How do you hold on to a site made of short stretches of strand and a good deal of loop? Its exposed backbone needs hydrogen-bond partners, while its hydrophobic side chains, scattered among polar ones, need cover from water. That was the problem posed by our target, dynein axonemal assembly factor 1 homolog, to a minibinder of 64 residues.

The target sequence: MVRESAEESSFGPKKMTKKSIVDSCKKNKLYITPHLNDILYLHYSGYNAIESLEEYVGLKCLWLECNAISAISGLDNQSQLKCLYLQNNLITKIENLDSCKQLDTLNLSHNYINKIENCGNGKHFM

The starting binder: GPLLIIATYAPDDVADALIEDLQRIGFEIESNERSRDPERGPVRPVEARYTGRPVDLPPRRARQ

Structure prediction before any mutation:
Amino acid sequence: MVRESAEESSFGPKKMTKKSIVDSCKKNKLYITPHLNDILYLHYSGYNAIESLEEYVGLKCLWLECNAISAISGLDNQSQLKCLYLQNNLITKIENLDSCKQLDTLNLSHNYINKIENCGNGKHFM
Amino acid sequence: GPLLIIATYAPDDVADALIEDLQRIGFEIESNERSRDPERGPVRPVEARYTGRPVDLPPRRARQ
Repeated sequence: MVRESAEESSFGPKKMTKKSIVDSCKKNKLYITPHLNDILYLHYSGYNAIESLEEYVGLKCLWLECNAISAISGLDNQSQLKCLYLQNNLITKIENLDSCKQLDTLNLSHNYINKIENCGNGKHFM
Repeated sequence: GPLLIIATYAPDDVADALIEDLQRIGFEIESNERSRDPERGPVRPVEARYTGRPVDLPPRRARQ
């Protein structure tokens, strides 16, 4: 068995893919059918961007803490989202939450947000 | 209203400006403490709730 591949997979940014999301669903005994999941645990995974969530339209709670996410994006179809946990990432702006009109709790602790800008069209968190 | 939790790695003057900006767009500050992360420096945990009642504060002077 070649041990170098495991060593390489532990470094660098990781892409969030449909497969990696399904793998998380299997690990957490959730549904492999995307729209049936109202919660996802995508934390502690080294993701550098929020991607591949288009079919997860029933999400109410999304755990994304402890990744390497640099921008809030990729949530255009999450209109039912109530809780979004993004602490311990690399985020610099509160943005791109226009579709999350049900959002009740947003955790952005331990990021790099130093000013509030461009929030006028999303009065809720924006 | 909705709850926003921010803890940012910024000096106090930057954190104070962030708090004022939140108040200008309709948030009330429910918690804010000064703290220090041993590796990353000053951190300001801020909990704020959206009320929809913006506070009319003087504009913050732009940084040069």

Every structure here was modelled, and every verdict on binding is a prediction drawn from those models, with nothing measured.

At the start, the binder's first strand lay along the target. Its L3 made backbone hydrogen bonds with target D104 and L106, and its I5 with target L106, L108 and S109. Between them, binder L4 rested on target I94 and L106, while the first helix covered target N114, K115 and I116. Each mutant was made from the best design so far, which we'll call the template, and its replacements were kept only if predicted binding improved.

## Mutant 1: F27A

It seemed from the model that F27A bound the target less strongly than the template. F27, on the binder's second strand, had rested against target F125, and with alanine there was no reliable placement of the binder. A methyl group probably could not stand in for an aromatic ring against this hydrophobic partner.

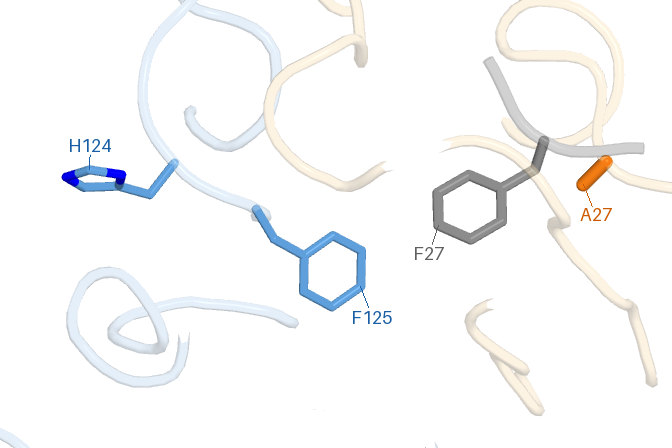
F27A beside target H124 and F125, with the old side chain in gray, the new one in orange and target residues in blue. Each close-up shows one of several predicted models, with close polar atoms joined by dashes; a bond that most other predictions lack is treated as absent in the text.

## Mutant 2: T8Y/A10V

In T8Y/A10V, the binder's predicted hold on the target was stronger, and this became the template. Binder T8, at the end of the first strand, had hydrogen-bonded to target N114 and the backbone of I113. Y8 instead lay against target S109 and used its backbone to bond with S109 and H110. In the following loop, A10 had grazed target N114, and V10 grazed I113.

Notice that the strand also slid by a residue, so binder I6 took over the backbone pairing of I5, and I5 the packing of L4. Binder L3 now leaned on target L103, D104 and T105. With both replacements arriving together, neither could claim the gain.

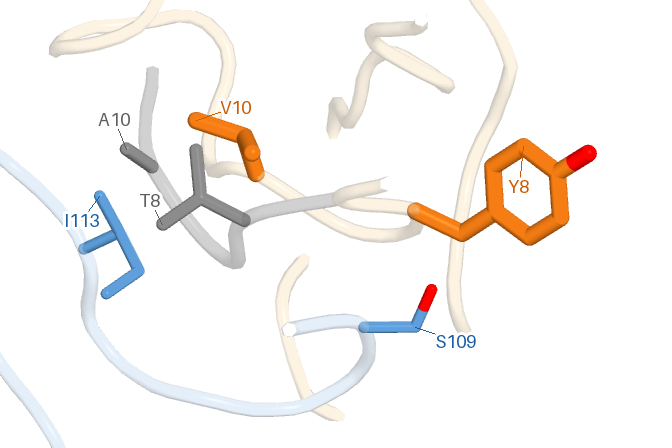
T8Y/A10V near target S109 and I113, with the old binder laid onto the new pose.

## Mutant 3: L3Y/A7L/L18F/L22F

Swapping in L3Y/A7L/L18F/L22F left a far weaker predicted binder. In the template's strand, L3 had touched target L103, D104, T105 and F125, while A7 skimmed L108 and S109. From the helix, L18 had met target I113 and K115, and L22 had met I116. All four side chains grew, and no convincing complex emerged. Crowding was plausible, though we couldn't say where.

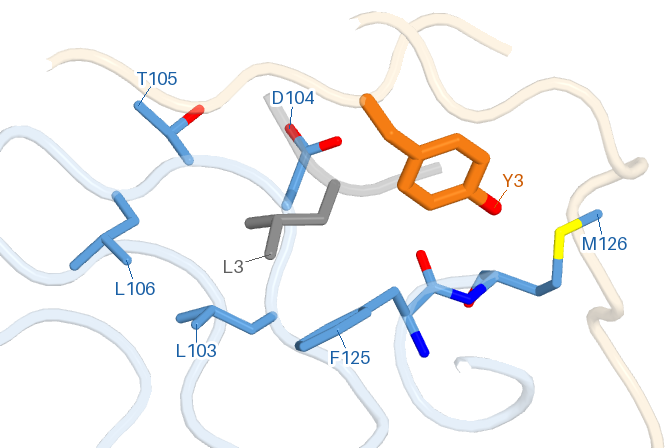
L3Y laid onto the earlier pose, among target L103 to L106, F125 and M126.

## Mutant 4: I19V

We looked next at I19V, and the predicted call was greatly reduced binding. I19, in the binder's first helix, had no lasting contact with the target, yet trimming one carbon left the model unable to place the binder with confidence. The contacts did not explain this.

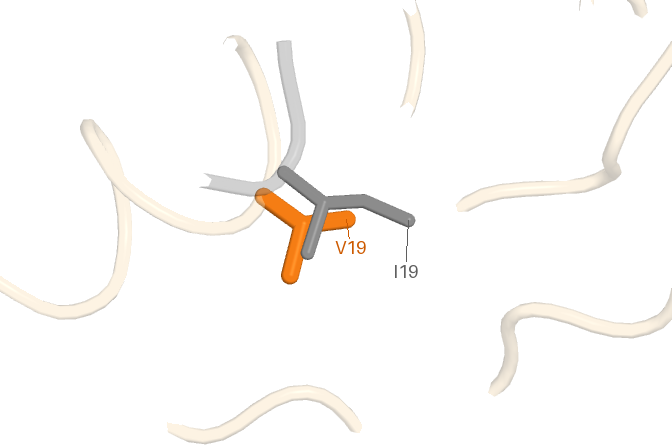
I19V, with no target residue close enough to draw.

## Mutant 5: I5H/I6L

The I5H/I6L mutant appeared, by computation, to bind far less strongly than the template. Binder I5 had nestled against target I94 and L106, while I6 paired with the target backbone and touched N107. The mutant found no dependable pose. A polar histidine facing hydrophobic partners was the natural suspect, although this pair alone could not establish that.

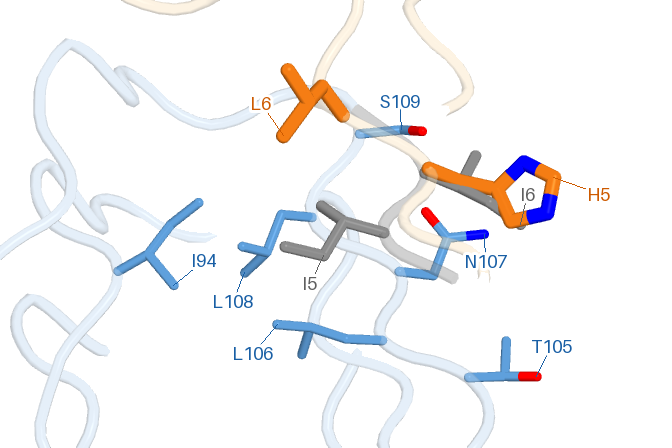
I5H/I6L laid onto the earlier pose, beside target I94 and T105 to S109.

## Mutant 6: A7G/I25A

With A7G/I25A, the modelled hold was much weaker. Binder A7 had only brushed the target, but I25, on the helix, had pressed against target I116 and C119. Glycine may have loosened the strand, or alanine may have left that hydrophobic patch uncovered. The complex was too uncertain to tell.

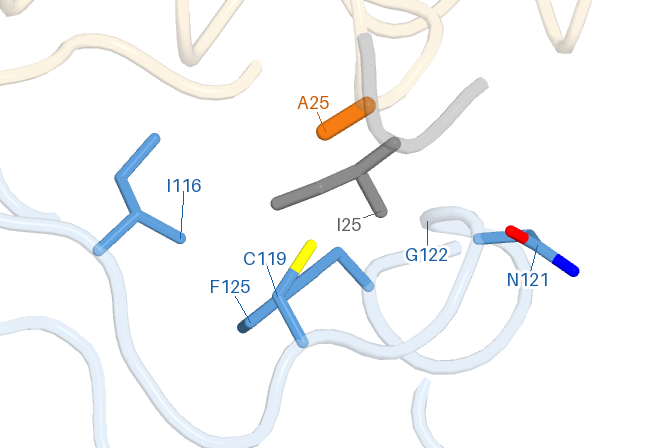
I25A near target I116, C119 and F125.

## Mutant 7: I25F/F27A

Introducing I25F/F27A was predicted to leave a much poorer binder. It altered both the helix contact with target I116 and C119 and the strand contact with target F125, and no trustworthy arrangement resulted. Apparently a ring at binder position 25 could not make up for the one removed from 27.

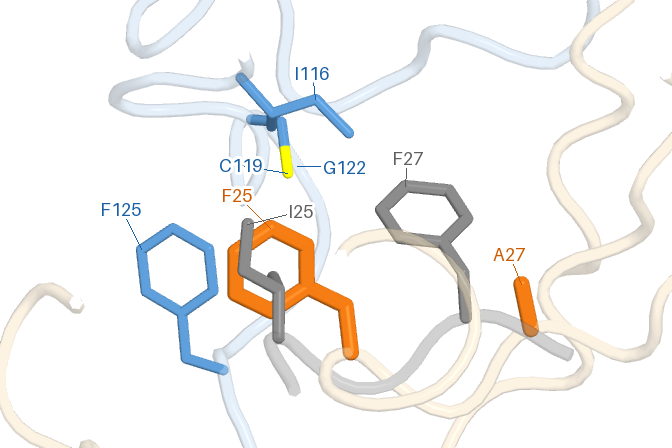
I25F/F27A with target I116, C119, G122 and F125.

## Mutant 8: Y9F/Y50S

For Y9F/Y50S, the prediction was a large loss of binding. Binder Y9 had reached from its loop to target H110. Y50, on the fourth strand, had covered target G122, F125 and M126 and hydrogen-bonded to the backbone of N121 and G122. The mutant had no clear pose. Serine's short reach was a likely cause, but the hydroxyl lost from Y9 could also have mattered.

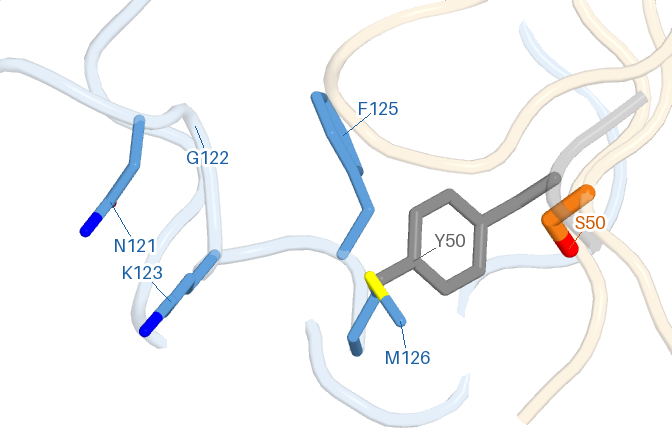
Y50S beside target N121 to K123, F125 and M126.

## Mutant 9: G1L/I25N

G1L/I25N seemed, in the model, to bind far more weakly than the template. The binder's terminal G1 had made only glancing contact around target L103 and F125. At position 25, a polar amide replaced the hydrocarbon facing target I116 and C119. That mismatch, or the new bulk at the terminus, may explain why the binder could not be placed reliably.

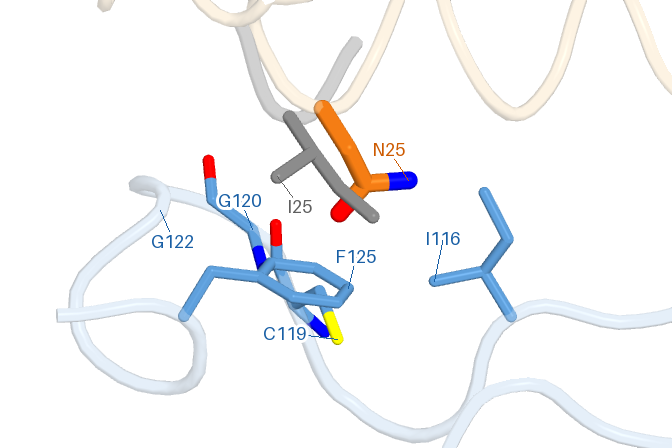
I25N near target I116, C119 and F125.

## Mutant 10: L3W/Y9N

In L3W/Y9N, the computed grip was far weaker. Binder L3 had fitted among target L103, D104, T105 and F125, where tryptophan may have been too large. Asparagine, meanwhile, removed the ring that had met target H110. No credible pose remained to separate these ideas.

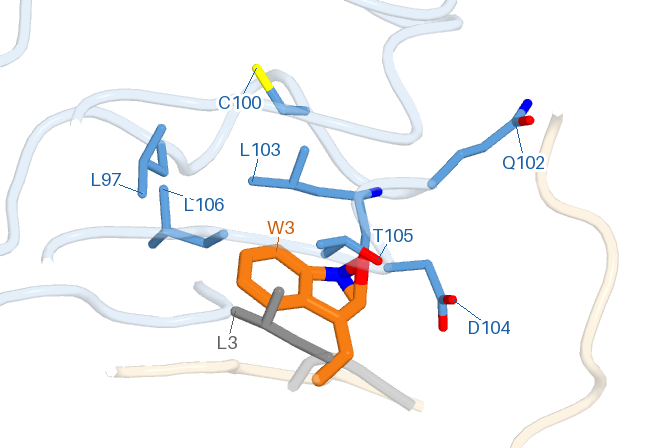
L3W with target L97, C100 and Q102 to L106.

## Mutant 11: I6R/Y9V

Putting in I6R/Y9V gave a much weaker binder by prediction. Arginine brought a long, charged side chain to the position paired with target L106, L108 and S109, and valine took away the ring beside target H110. Either might have been why the model settled on no firm arrangement.

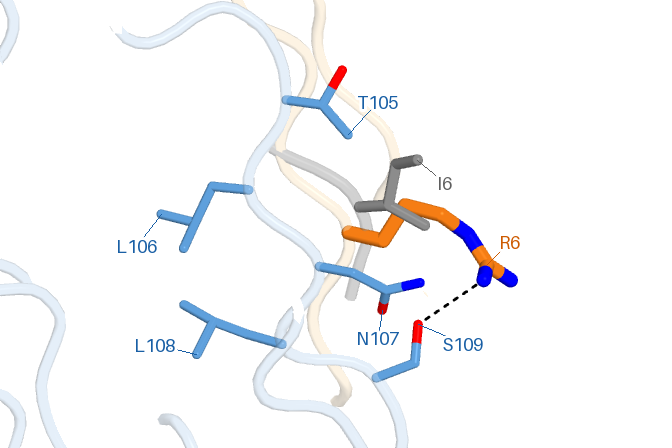
I6R alongside target T105 to S109.

## Mutant 12: I6L

Then came I6L, and the predicted call was enhanced binding, making it the template. Binder L6 kept the same backbone bonds and the same contact with target N107, while binder I25 gained a contact with target F125. Moving the side chain's branch away from the backbone may have eased the fit. This also pointed to histidine as the trouble in I5H/I6L.

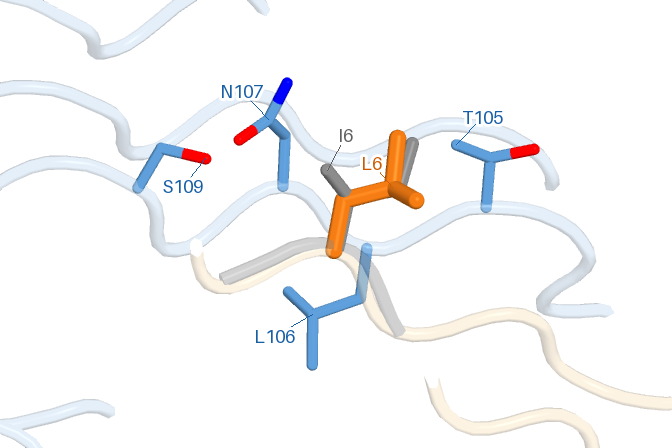
I6L alongside target T105, L106, N107 and S109.

## Mutant 13: L6I/V10A

It appeared from the prediction that L6I/V10A bound far less strongly than the template. Binder L6 had paired with the target backbone, V10 had scarcely reached target I113, and now the pose was uncertain. This sequence differed from mutant 2 only by V10A, so valine seemed to matter alongside Y8, for reasons its faint contact did not reveal.

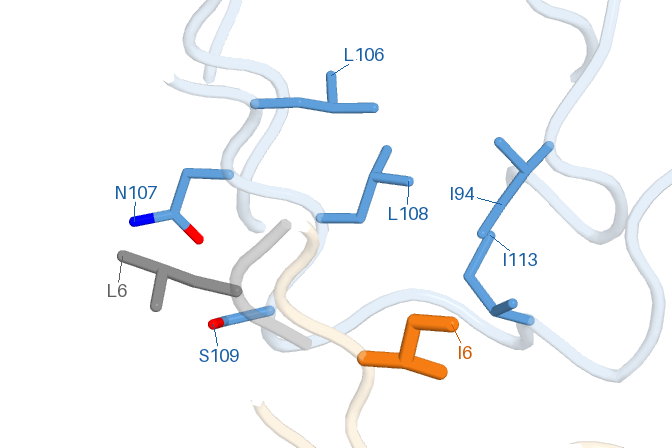
L6I laid onto the earlier pose, near target I94, L106 to S109 and I113.

## Mutant 14: P2S

In P2S, the binder's expected hold was much weaker. P2, early in the first strand, had lightly touched target D104, F125 and M126, and serine reached only D104. Binder L3 lost its backbone bond with target F125, Y50 its bond to target G122, and A7 its contact with target L108, although L18 gained target I116. Proline's rigidity had perhaps kept this end of the strand in position.

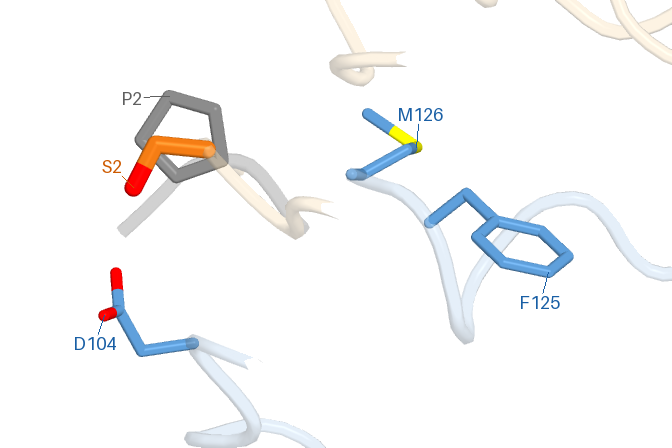
P2S with target D104, F125 and M126.

## Mutant 15: Y8T/I19V/L22M/R61E

Swapping in Y8T/I19V/L22M/R61E left a stronger predicted binder, and all four replacements entered the template. The restored T8 lay against target I113 and hydrogen-bonded to its backbone, a job suited to a short hydroxyl side chain. M22 covered target I116 as leucine had. Binder positions 19 and 61 made no steady contact before or after.

The pose moved again, with binder L3 regaining its original backbone bonds to target D104 and L106. No single replacement could take the credit. Notice, though, that I19V, so costly alone, was tolerated in this company.

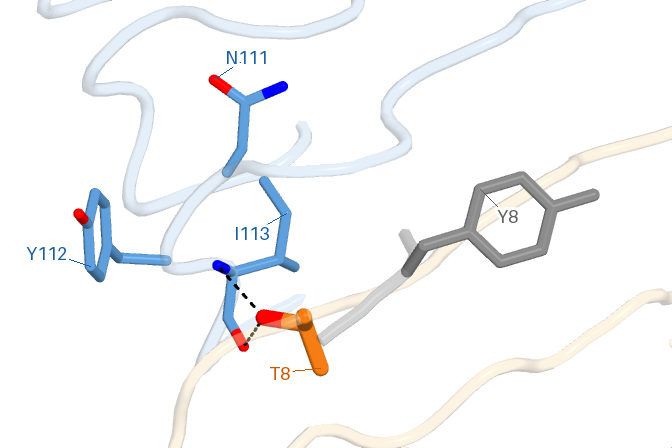
Y8T near target N111, Y112 and I113, with the old binder laid onto the new pose.

## Mutant 16: E30L

For E30L, the computed verdict was sharply reduced binding. Neither side chain at this second-strand position made lasting contact with the target. Yet the binder shifted, its P2 leaving target D104 and its L3 trading those backbone bonds for packing against target L103, T105 and F125. Why it moved was not evident from the contacts.

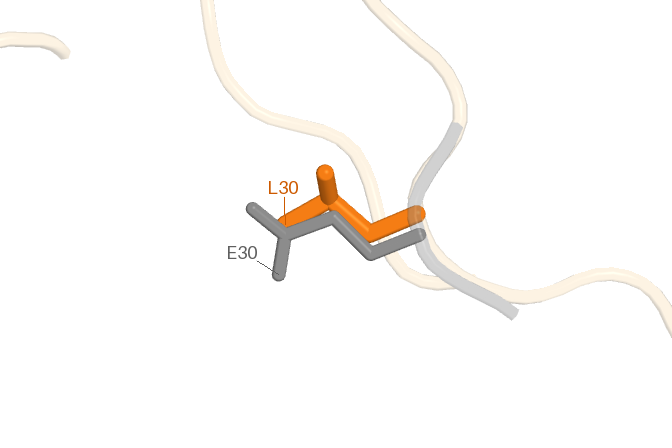
E30L, with no target residue near enough to show.

## Mutant 17: E20D/E30L

E20D/E30L seemed, in the model, to bind more strongly than the template, and it was kept. Neither helix position 20 nor strand position 30 engaged the target steadily, before or after. Elsewhere, binder L6 gained a contact with target I113, and L18 lost one with target N114. Since E30L alone had fared badly, E20D made the difference in this background, presumably indirectly.

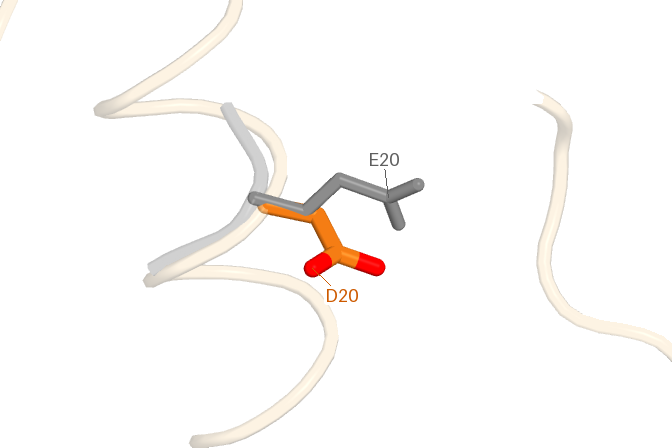
E20D, with no target residue within drawing distance.

## What the predictions favored

That last mutant was the best overall, predicted to bind far better than the start, with a confidently modelled interface. It carried I6L/A10V/I19V/E20D/L22M/E30L/R61E.

Its sequence: GPLLILATYVPDDVADALVDDMQRIGFEILSNERSRDPERGPVRPVEARYTGRPVDLPPREARQ

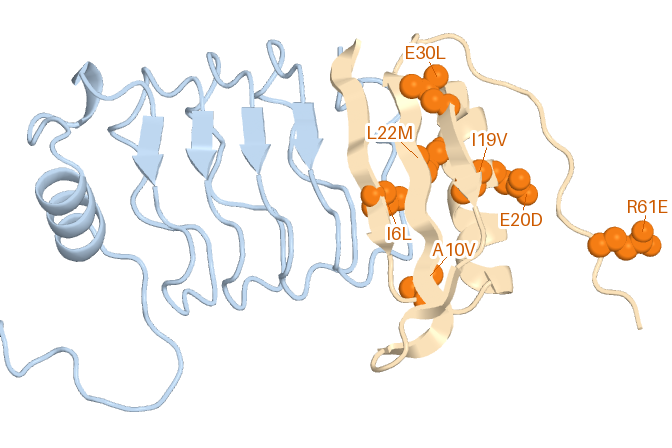
The whole final complex, with the target in pale blue, the binder in pale orange and side chains that differ from the start as orange spheres.

So what did this target want? The predictions favored a strand paired with its backbone, through binder L3 and I5, along the stretch from target D104 to S109. Medium-sized aliphatic side chains completed that seam, with L4 on target I94 and L106, and L6 on target L108 and I113. Proline suited position 2. At the far end, T8 offered a hydrogen bond to the backbone of target I113, Y9 a ring to H110 and Y112, and V10 a small hydrophobic contact to Y112.

They also favored hydrophobic cover for target I116 and F125. Binder L18, M22 and I25 gathered around the former, the ring of F27 bridged both, and Y50 met the latter.

The changes to avoid, on these predictions, were removing the F27 ring or the proline at position 2. Large aromatics at 3, polar or charged residues at 5 and 6, and replacements of Y9, I25 or Y50 also fared badly, though only combinations were tried. Finally, binder positions 19, 20 and 30 swayed predicted binding without steady target contact, so such replacements are best judged in the sequence that will carry them.